# Side-chain changes in a nanobody designed against 8-oxo-dGTP diphosphatase

The target was a bacterial 8-oxo-dGTP diphosphatase.

Target sequence: MNEHPHYLVAAGLIWRTDGQVLISRRLDSSAHAGCWELPGGKVEEGETVSQALVREIQEELAVVIEAGTEFNRVTHDYGSYTVTLVGLHARFIGGEPQALGVAEWRWIDPAEMLTFTFPPANTRLFEAKWNEQPQ

Starting nanobody, numbered sequentially along the chain: DVQLVESGGGLVQAGGSLGLSCAASGTTASSYDMGWYRQAPGKQREMVATSESSGKINYADSAKGRFTISRDNAKNTVYLQMNSLKPEDTAVYYCNYIDWSGSDEANEYWGQGTQVTVSS

Co-folded model of the target and the binder:
């Protein structure tokens, strides 16, 4: 019996003080072309989920954030690996977003969130209560 | 698109050794993992060894102590040195490439596979 690798992935719901949230469009790669996602990435060895989120956002978007509480997590088996995607609230601290590791970025009104197309795991994150801005 | 070119498979006697290599081309991701999986007839594909961009290496229990994965980042190439081969190691060995440029499903690519046959 063999075990496939399991990865932990952080996704950030990043709130600006005016109540808008930051979303990004995935780099143009195959099956998810045109899909948006909550920005984030893989949690590396030696990191907490919060630390990984802060690092990934800085690398991909040049934005400084303060990670907050978890609002949901989902586990998905992609056959050759499994992923636990952890959704965290976060507060925007500063920086002008730049598309360094994403195809595009956008500040949006959270009321518009579900008018964008997300991949399935991101979509499942929104099944929990997500749309109340934390303090 | 990423393309993977595998080499090194073949027929070998039990107790022997083989080295596999897999070169990735067309990668634009700044961070990616590579690895080796295998599939024997009538079985599901299983992980053998992975080499993460961070330097973390994972081995299946069946490979520990006998197989060594290594990586040359300058050539985008991963290697699998297989020693003390047994008939149960007979399988098609597949190169795997996975990049993590997002917060959802990874971008995953597979080679066409190379046959390894270990005779008793």

All structures were modelled, and each binding outcome is a prediction drawn from them rather than a measurement.

## 1. Ala106→His

The Ala106→His variant was predicted to be a weaker binder than the starting design, which remained the current lead. In the binder's CDR3 loop, Ala106 had rested against target Tyr81 and hydrogen-bonded to it through the backbone. Histidine lay against target Tyr78 instead, and binder Trp100 also lost contact with Tyr81, suggesting that the larger ring displaced the loop.

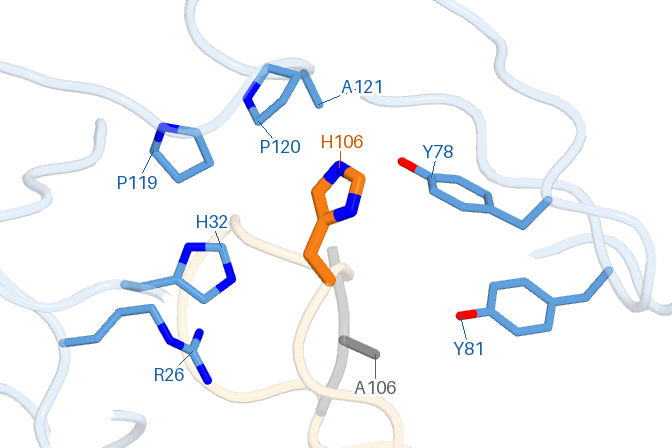
Ala106→His near target Tyr78 and Tyr81, with the old side chain gray, the new one orange and target residues blue. These views use one predicted model apiece and draw its polar contacts as dashes; the discussion ignores those that don't recur across predictions.

## 2. Asn107→Arg

Asn107→Arg left the nanobody a far weaker predicted binder and was discarded. This CDR3 asparagine had only grazed target Ser29 and Ser30. The arginine variant could not be placed reliably on the target, so no contacts were available to explain the loss.

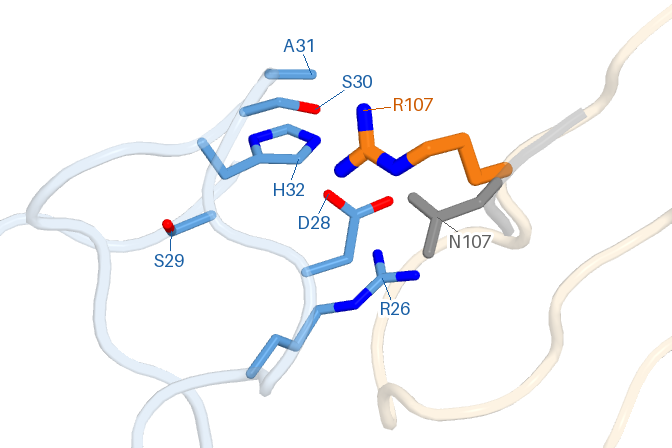
Asn107→Arg near target Arg26, Ser29 and Ser30.

## 3. Ala106→Glu

With Ala106→Glu, the nanobody was expected to bind far less readily, and the current lead stood. No dependable binding geometry emerged. Together with the histidine result, this suggested that the space beside target Tyr81 suited a small side chain.

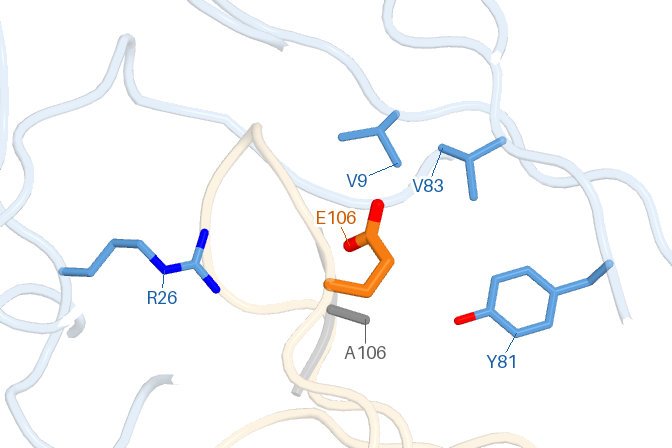
Ala106→Glu near target Tyr81 and Val83.

## 4. Ile98→Leu

Ile98→Leu was a predicted improvement on the current lead and was carried forward. Isoleucine at this CDR3 position had touched target Tyr81; leucine kept that contact and also reached target Tyr7. Moving the branch farther from the backbone probably fitted the hydrophobic side chain better to both rings. Binder Thr50 and Glu52 also gained contacts with target Pro5 and Tyr7, respectively, although binder Ser103 lost those with target Ala11 and Glu37.

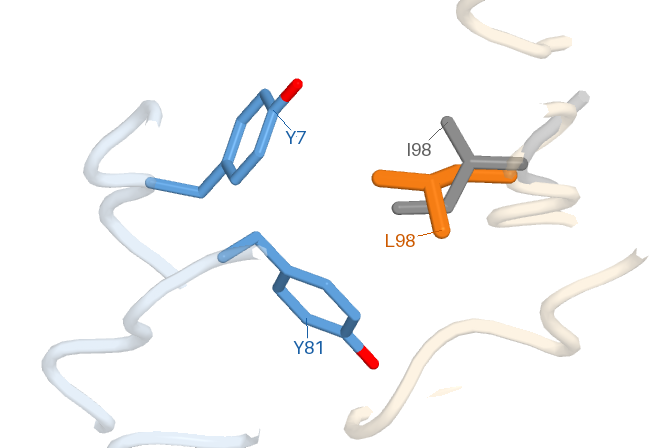
Ile98→Leu with target Tyr7 and Tyr81.

## 5. Thr50→Leu/Asn107→Leu

With Thr50→Leu/Asn107→Leu, predicted binding went down, and neither change was kept. Binder position 50, in CDR2, touched target Pro5 with either side chain. In the current lead, binder Asn107 hydrogen-bonded to target Arg26 and lay against Ser30, whereas leucine only touched target Ser29. Losing the polar bond may have contributed, but the changes were not tested separately.

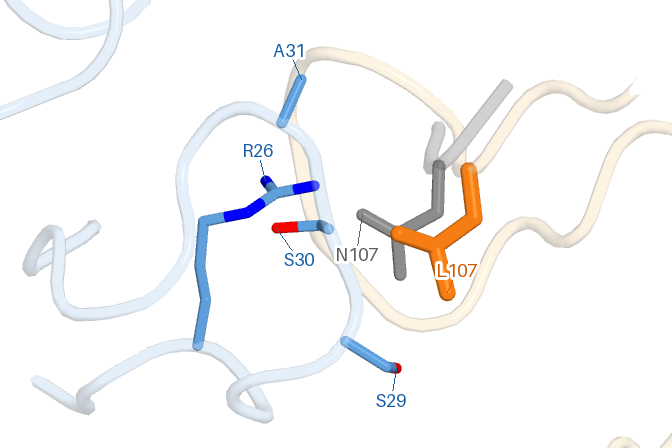
Asn107→Leu near target Arg26, Ser29 and Ser30.

## 6. Glu105→Ser

Relative to the current lead, Glu105→Ser seemed to leave modelled complex formation about the same, and it was not adopted. Serine preserved this CDR3 residue's backbone bond to target Arg26, its hydrogen bond to His32 and its packing against Tyr78. It traded a hydrogen bond to Tyr78 for one to Arg26. The negative charge therefore appeared dispensable.

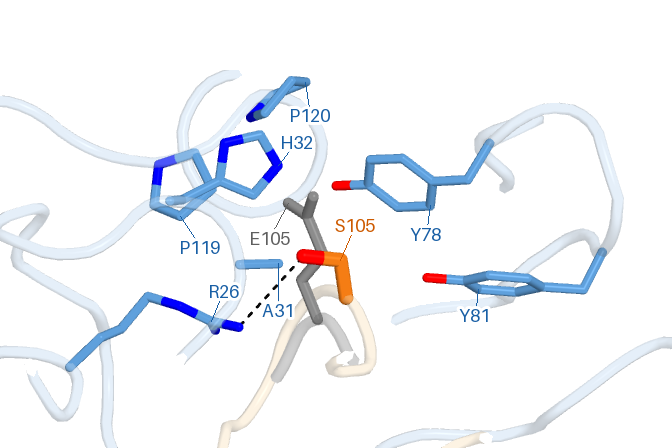
Glu105→Ser with target Arg26, His32 and Tyr78.

## 7. Asn58→Gln/Ser103→Thr

The Asn58→Gln/Ser103→Thr variant was a stronger predicted binder than the current lead and replaced it. In CDR2, Asn58 had made no lasting contact, while the longer glutamine reached target Pro5. In CDR3, Ser103 had hydrogen-bonded to target Arg26. Threonine instead nestled against target Val9, Ala11, Pro39 and Gly40, bonding to Glu37, Asn122 and the Leu38 backbone. Binder Asp104 also gained contacts with target Tyr78, Pro119 and Ala121.

Threonine's added methyl group plausibly filled the pocket while its hydroxyl served the polar partners, although neither change could be credited alone.

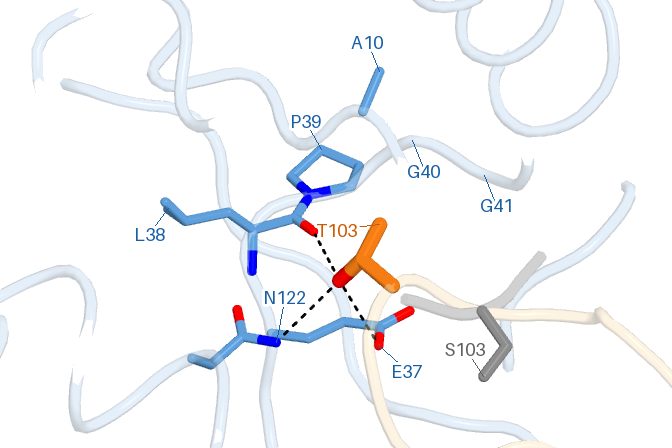
Ser103→Thr among target Glu37, Leu38, Pro39, Gly40 and Asn122.

## 8. Glu105→Pro

Glu105→Pro left the nanobody a weaker predicted binder and was dropped. Proline retained the backbone bond to target Arg26 and added packing against Pro119, but lacked the hydrogen bond to target His32 that both glutamate and serine had made. Binder Thr103 also lost its bonds to target Asn122. The missing polar group and a stiffer backbone were both plausible causes.

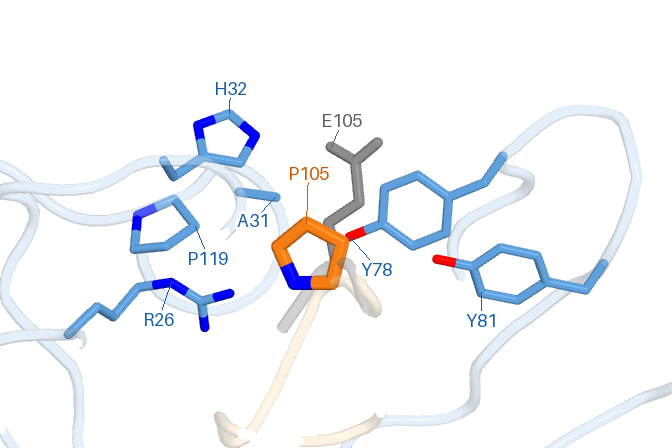
Glu105→Pro with target Arg26, His32, Tyr78 and Pro119.

## 9. Asp104→Arg

Carrying Asp104→Arg, the nanobody was expected to bind less readily, and aspartate was retained. This CDR3 aspartate had hydrogen-bonded to target Tyr78 and Asn122 and to the backbone of Ala121 and Asn122. That backbone lies at the start of a helix, where negative charge is generally favorable. Arginine instead formed salt bridges with target Glu37 and Glu60, and the binder shifted on the target. The new charge pairs apparently did not repay the loss of the original anchor.

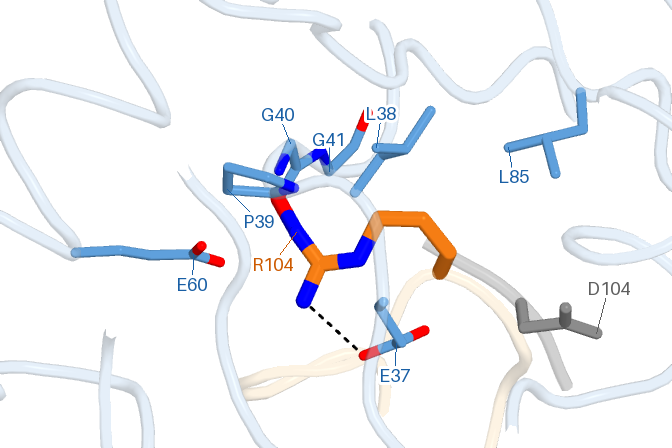
Asp104→Arg near target Glu37, Gly40, Glu60 and Leu85.

## 10. Trp100→Phe

Trp100→Phe brought essentially no predicted change from the current lead, which kept tryptophan. The smaller CDR3 ring lost target Val9 but still lay against Tyr7, Lys42, Tyr81 and Val83. A phenyl ring thus seemed sufficient to cover this largely hydrophobic patch.

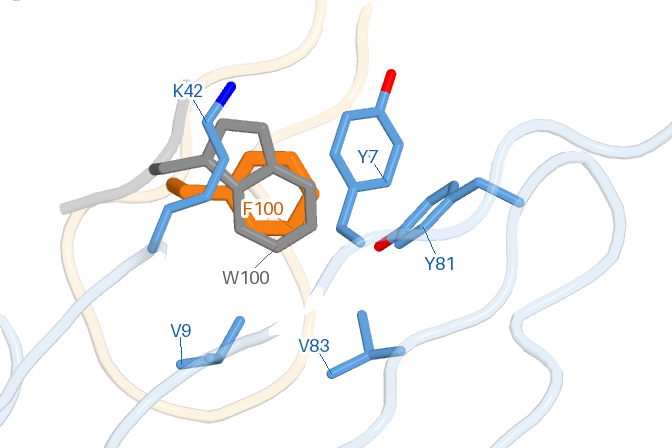
Trp100→Phe with target Tyr7, Val9, Lys42, Tyr81 and Val83.

## 11. Thr103→Ser/Ala106→Glu

With Thr103→Ser/Ala106→Glu, predicted binding fell sharply, and the pair was rejected. Serine kept bonds to target Glu37 and Leu38 but gave up Val9, Ala11, Pro39 and Asn122. Glutamate touched target Tyr81 without alanine's backbone bond, and binder Trp100 lost that tyrosine. Ala106→Glu alone had been very damaging in trial 3, making it a likely contributor, though the share due to serine was unresolved.

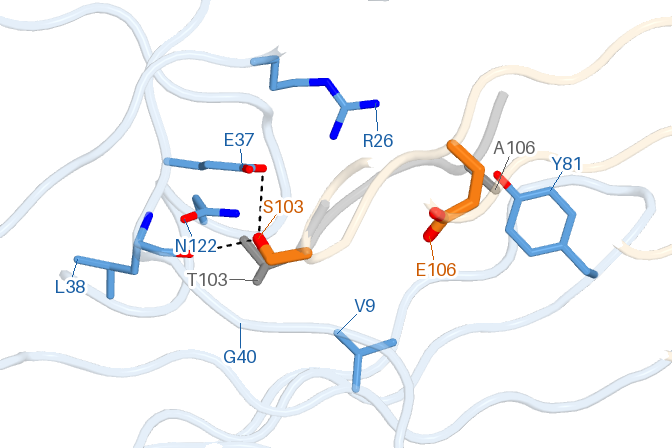
Thr103→Ser/Ala106→Glu near target Glu37, Leu38, Tyr81 and Asn122.

## 12. Ser31→His

Relative to the current lead, Ser31→His appeared to have little effect on modelled complex formation and was not kept. Histidine maintained this CDR1 position's hydrogen bond to target Glu44 and added one to Glu59. The extra bond gave no evident benefit, perhaps because water competes well for such partners.

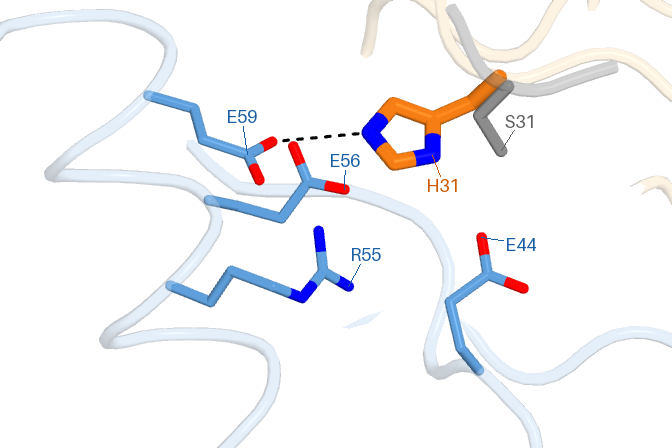
Ser31→His with target Glu44 and Glu59.

## 13. Gly102→Asp/Thr103→Ile

The Gly102→Asp/Thr103→Ile variant was computed to be a weaker binder than the current lead and was set aside. Gly102 in CDR3 had only skimmed the target, whereas aspartate formed a salt bridge with target Arg26. Isoleucine still contacted target Val9 and Gly40 but made none of threonine's hydrogen bonds, and binder Asp104 lost its bond to the target Ala121 backbone. Loss of the hydroxyl may have outweighed the salt bridge, although neither change was isolated.

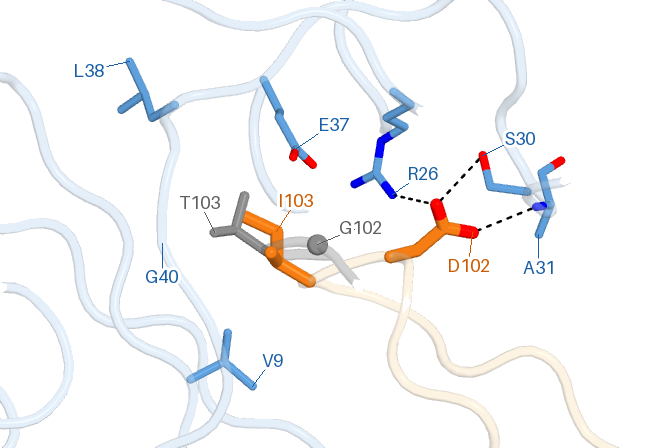
Gly102→Asp/Thr103→Ile near target Val9, Arg26, Glu37 and Gly40.

## 14. Glu52→Phe

Glu52→Phe left the nanobody a roughly equal predicted binder, and the current lead was unchanged. The CDR2 glutamate had touched target Tyr7 and paired with Lys42, but sat near the negative charge of target Glu44. Phenylalanine lay against target Pro5 and Tyr7, while binder Asp33 also lost its salt bridge to Lys42. Added packing and relief of repulsion may have balanced the lost charge pairs.

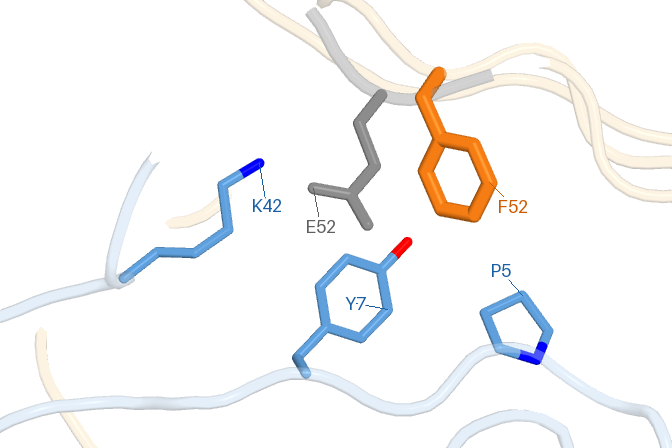
Glu52→Phe with target Pro5, Tyr7 and Lys42.

## 15. Asp33→Trp

With Asp33→Trp, the nanobody was expected to bind less readily, so aspartate stayed. The change replaced a CDR1 salt bridge to target Lys42 with packing against Tyr7 and Lys42. At this position, a complementary charge appeared to be worth more than a large aromatic surface.

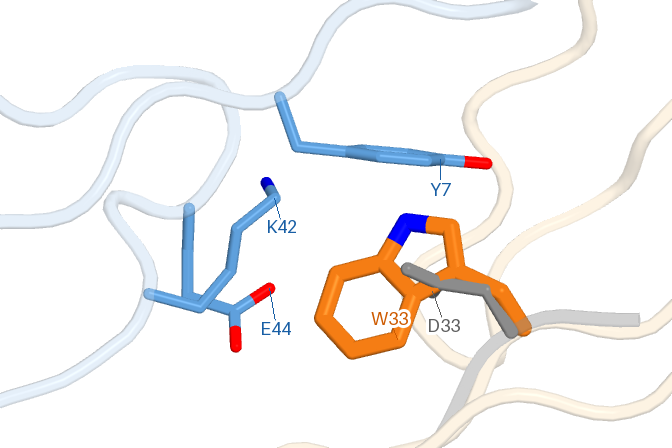
Asp33→Trp near target Tyr7, Lys42 and Glu44.

## 16. Asp104→Tyr/Glu105→Gly

Asp104→Tyr/Glu105→Gly was a predicted regression from the current lead and was discarded. Tyrosine leaned on target His32 and Pro119 but lacked aspartate's bonds to Tyr78, Ala121 and Asn122. Glycine kept only the backbone bond to target Arg26. The result was consistent with a need for polar contacts along this stretch, without showing which change mattered more.

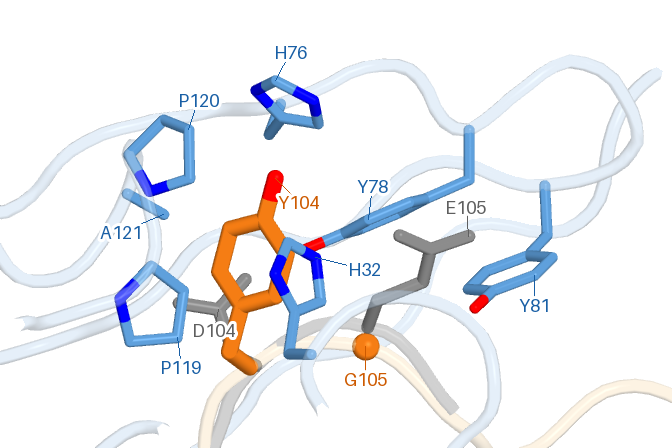
Asp104→Tyr/Glu105→Gly near target His32, Tyr78, Pro119 and Ala121.

## 17. Ser101→Asp

With Ser101→Asp, predicted binding went up, and the variant became the current lead. The CDR3 serine had made only glancing contacts. Aspartate formed a salt bridge with target Arg26, rested against Leu27 and hydrogen-bonded to Ser30. These gains probably outweighed a lost hydrogen bond from binder Thr103 to target Glu37 and the approach of binder Asp104 to that same acidic residue.

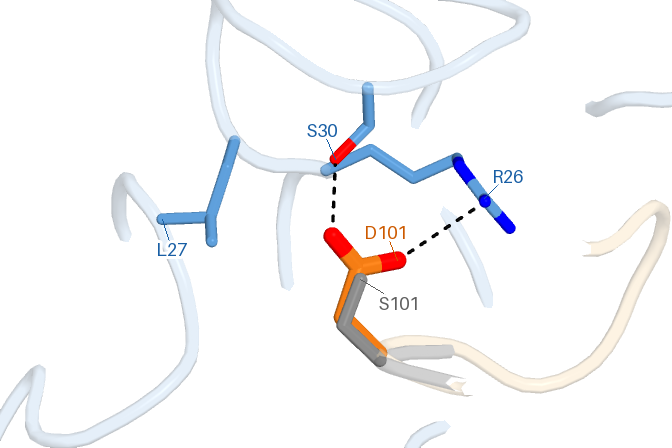
Ser101→Asp with target Arg26, Leu27 and Ser30.

## The final design and what the predictions favor

The best design combined Asn58→Gln/Ile98→Leu/Ser101→Asp/Ser103→Thr. It was predicted to bind far better than the starting nanobody, with a confidently modelled interface.

Final sequence: DVQLVESGGGLVQAGGSLGLSCAASGTTASSYDMGWYRQAPGKQREMVATSESSGKIQYADSAKGRFTISRDNAKNTVYLQMNSLKPEDTAVYYCNYLDWDGTDEANEYWGQGTQVTVSS

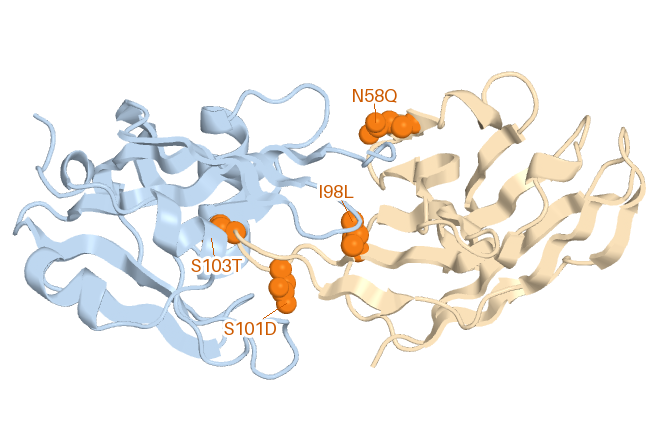
The whole final complex, with the target pale blue, the binder pale orange and side chains that differ from the start as orange spheres.

The predictions favored an interface carried mainly by CDR3. Its hydrophobic part, leucine at 98 and tryptophan or phenylalanine at 100, covered the patch around target Tyr7 and Tyr81, with a small alanine at 106 alongside. Its polar part placed aspartate at 101 against target Arg26 and aspartate at 104 against the helix start at target Ala121 and Asn122. Glutamate or serine at 105 bonded to target His32. Threonine at 103 offered both packing and hydrogen bonds, although its gain was seen only together with binder Gln58, which was not among the final design's main contacts.

Outside CDR3, the models favored binder Asp33 opposite target Lys42 and tolerated the changes tried at binder positions 31 and 52. Framework residues Tyr37 and Trp110, along with Glu108 in CDR3, met target Ser80 but were never varied.

The predictions argued most strongly against glutamate at binder position 106 and arginine at 107. They also disfavored histidine at 106, arginine at 104, proline at 105 and tryptophan at 33, as well as paired changes that gave up hydrogen bonds at 103, 104 or 107 for nonpolar packing.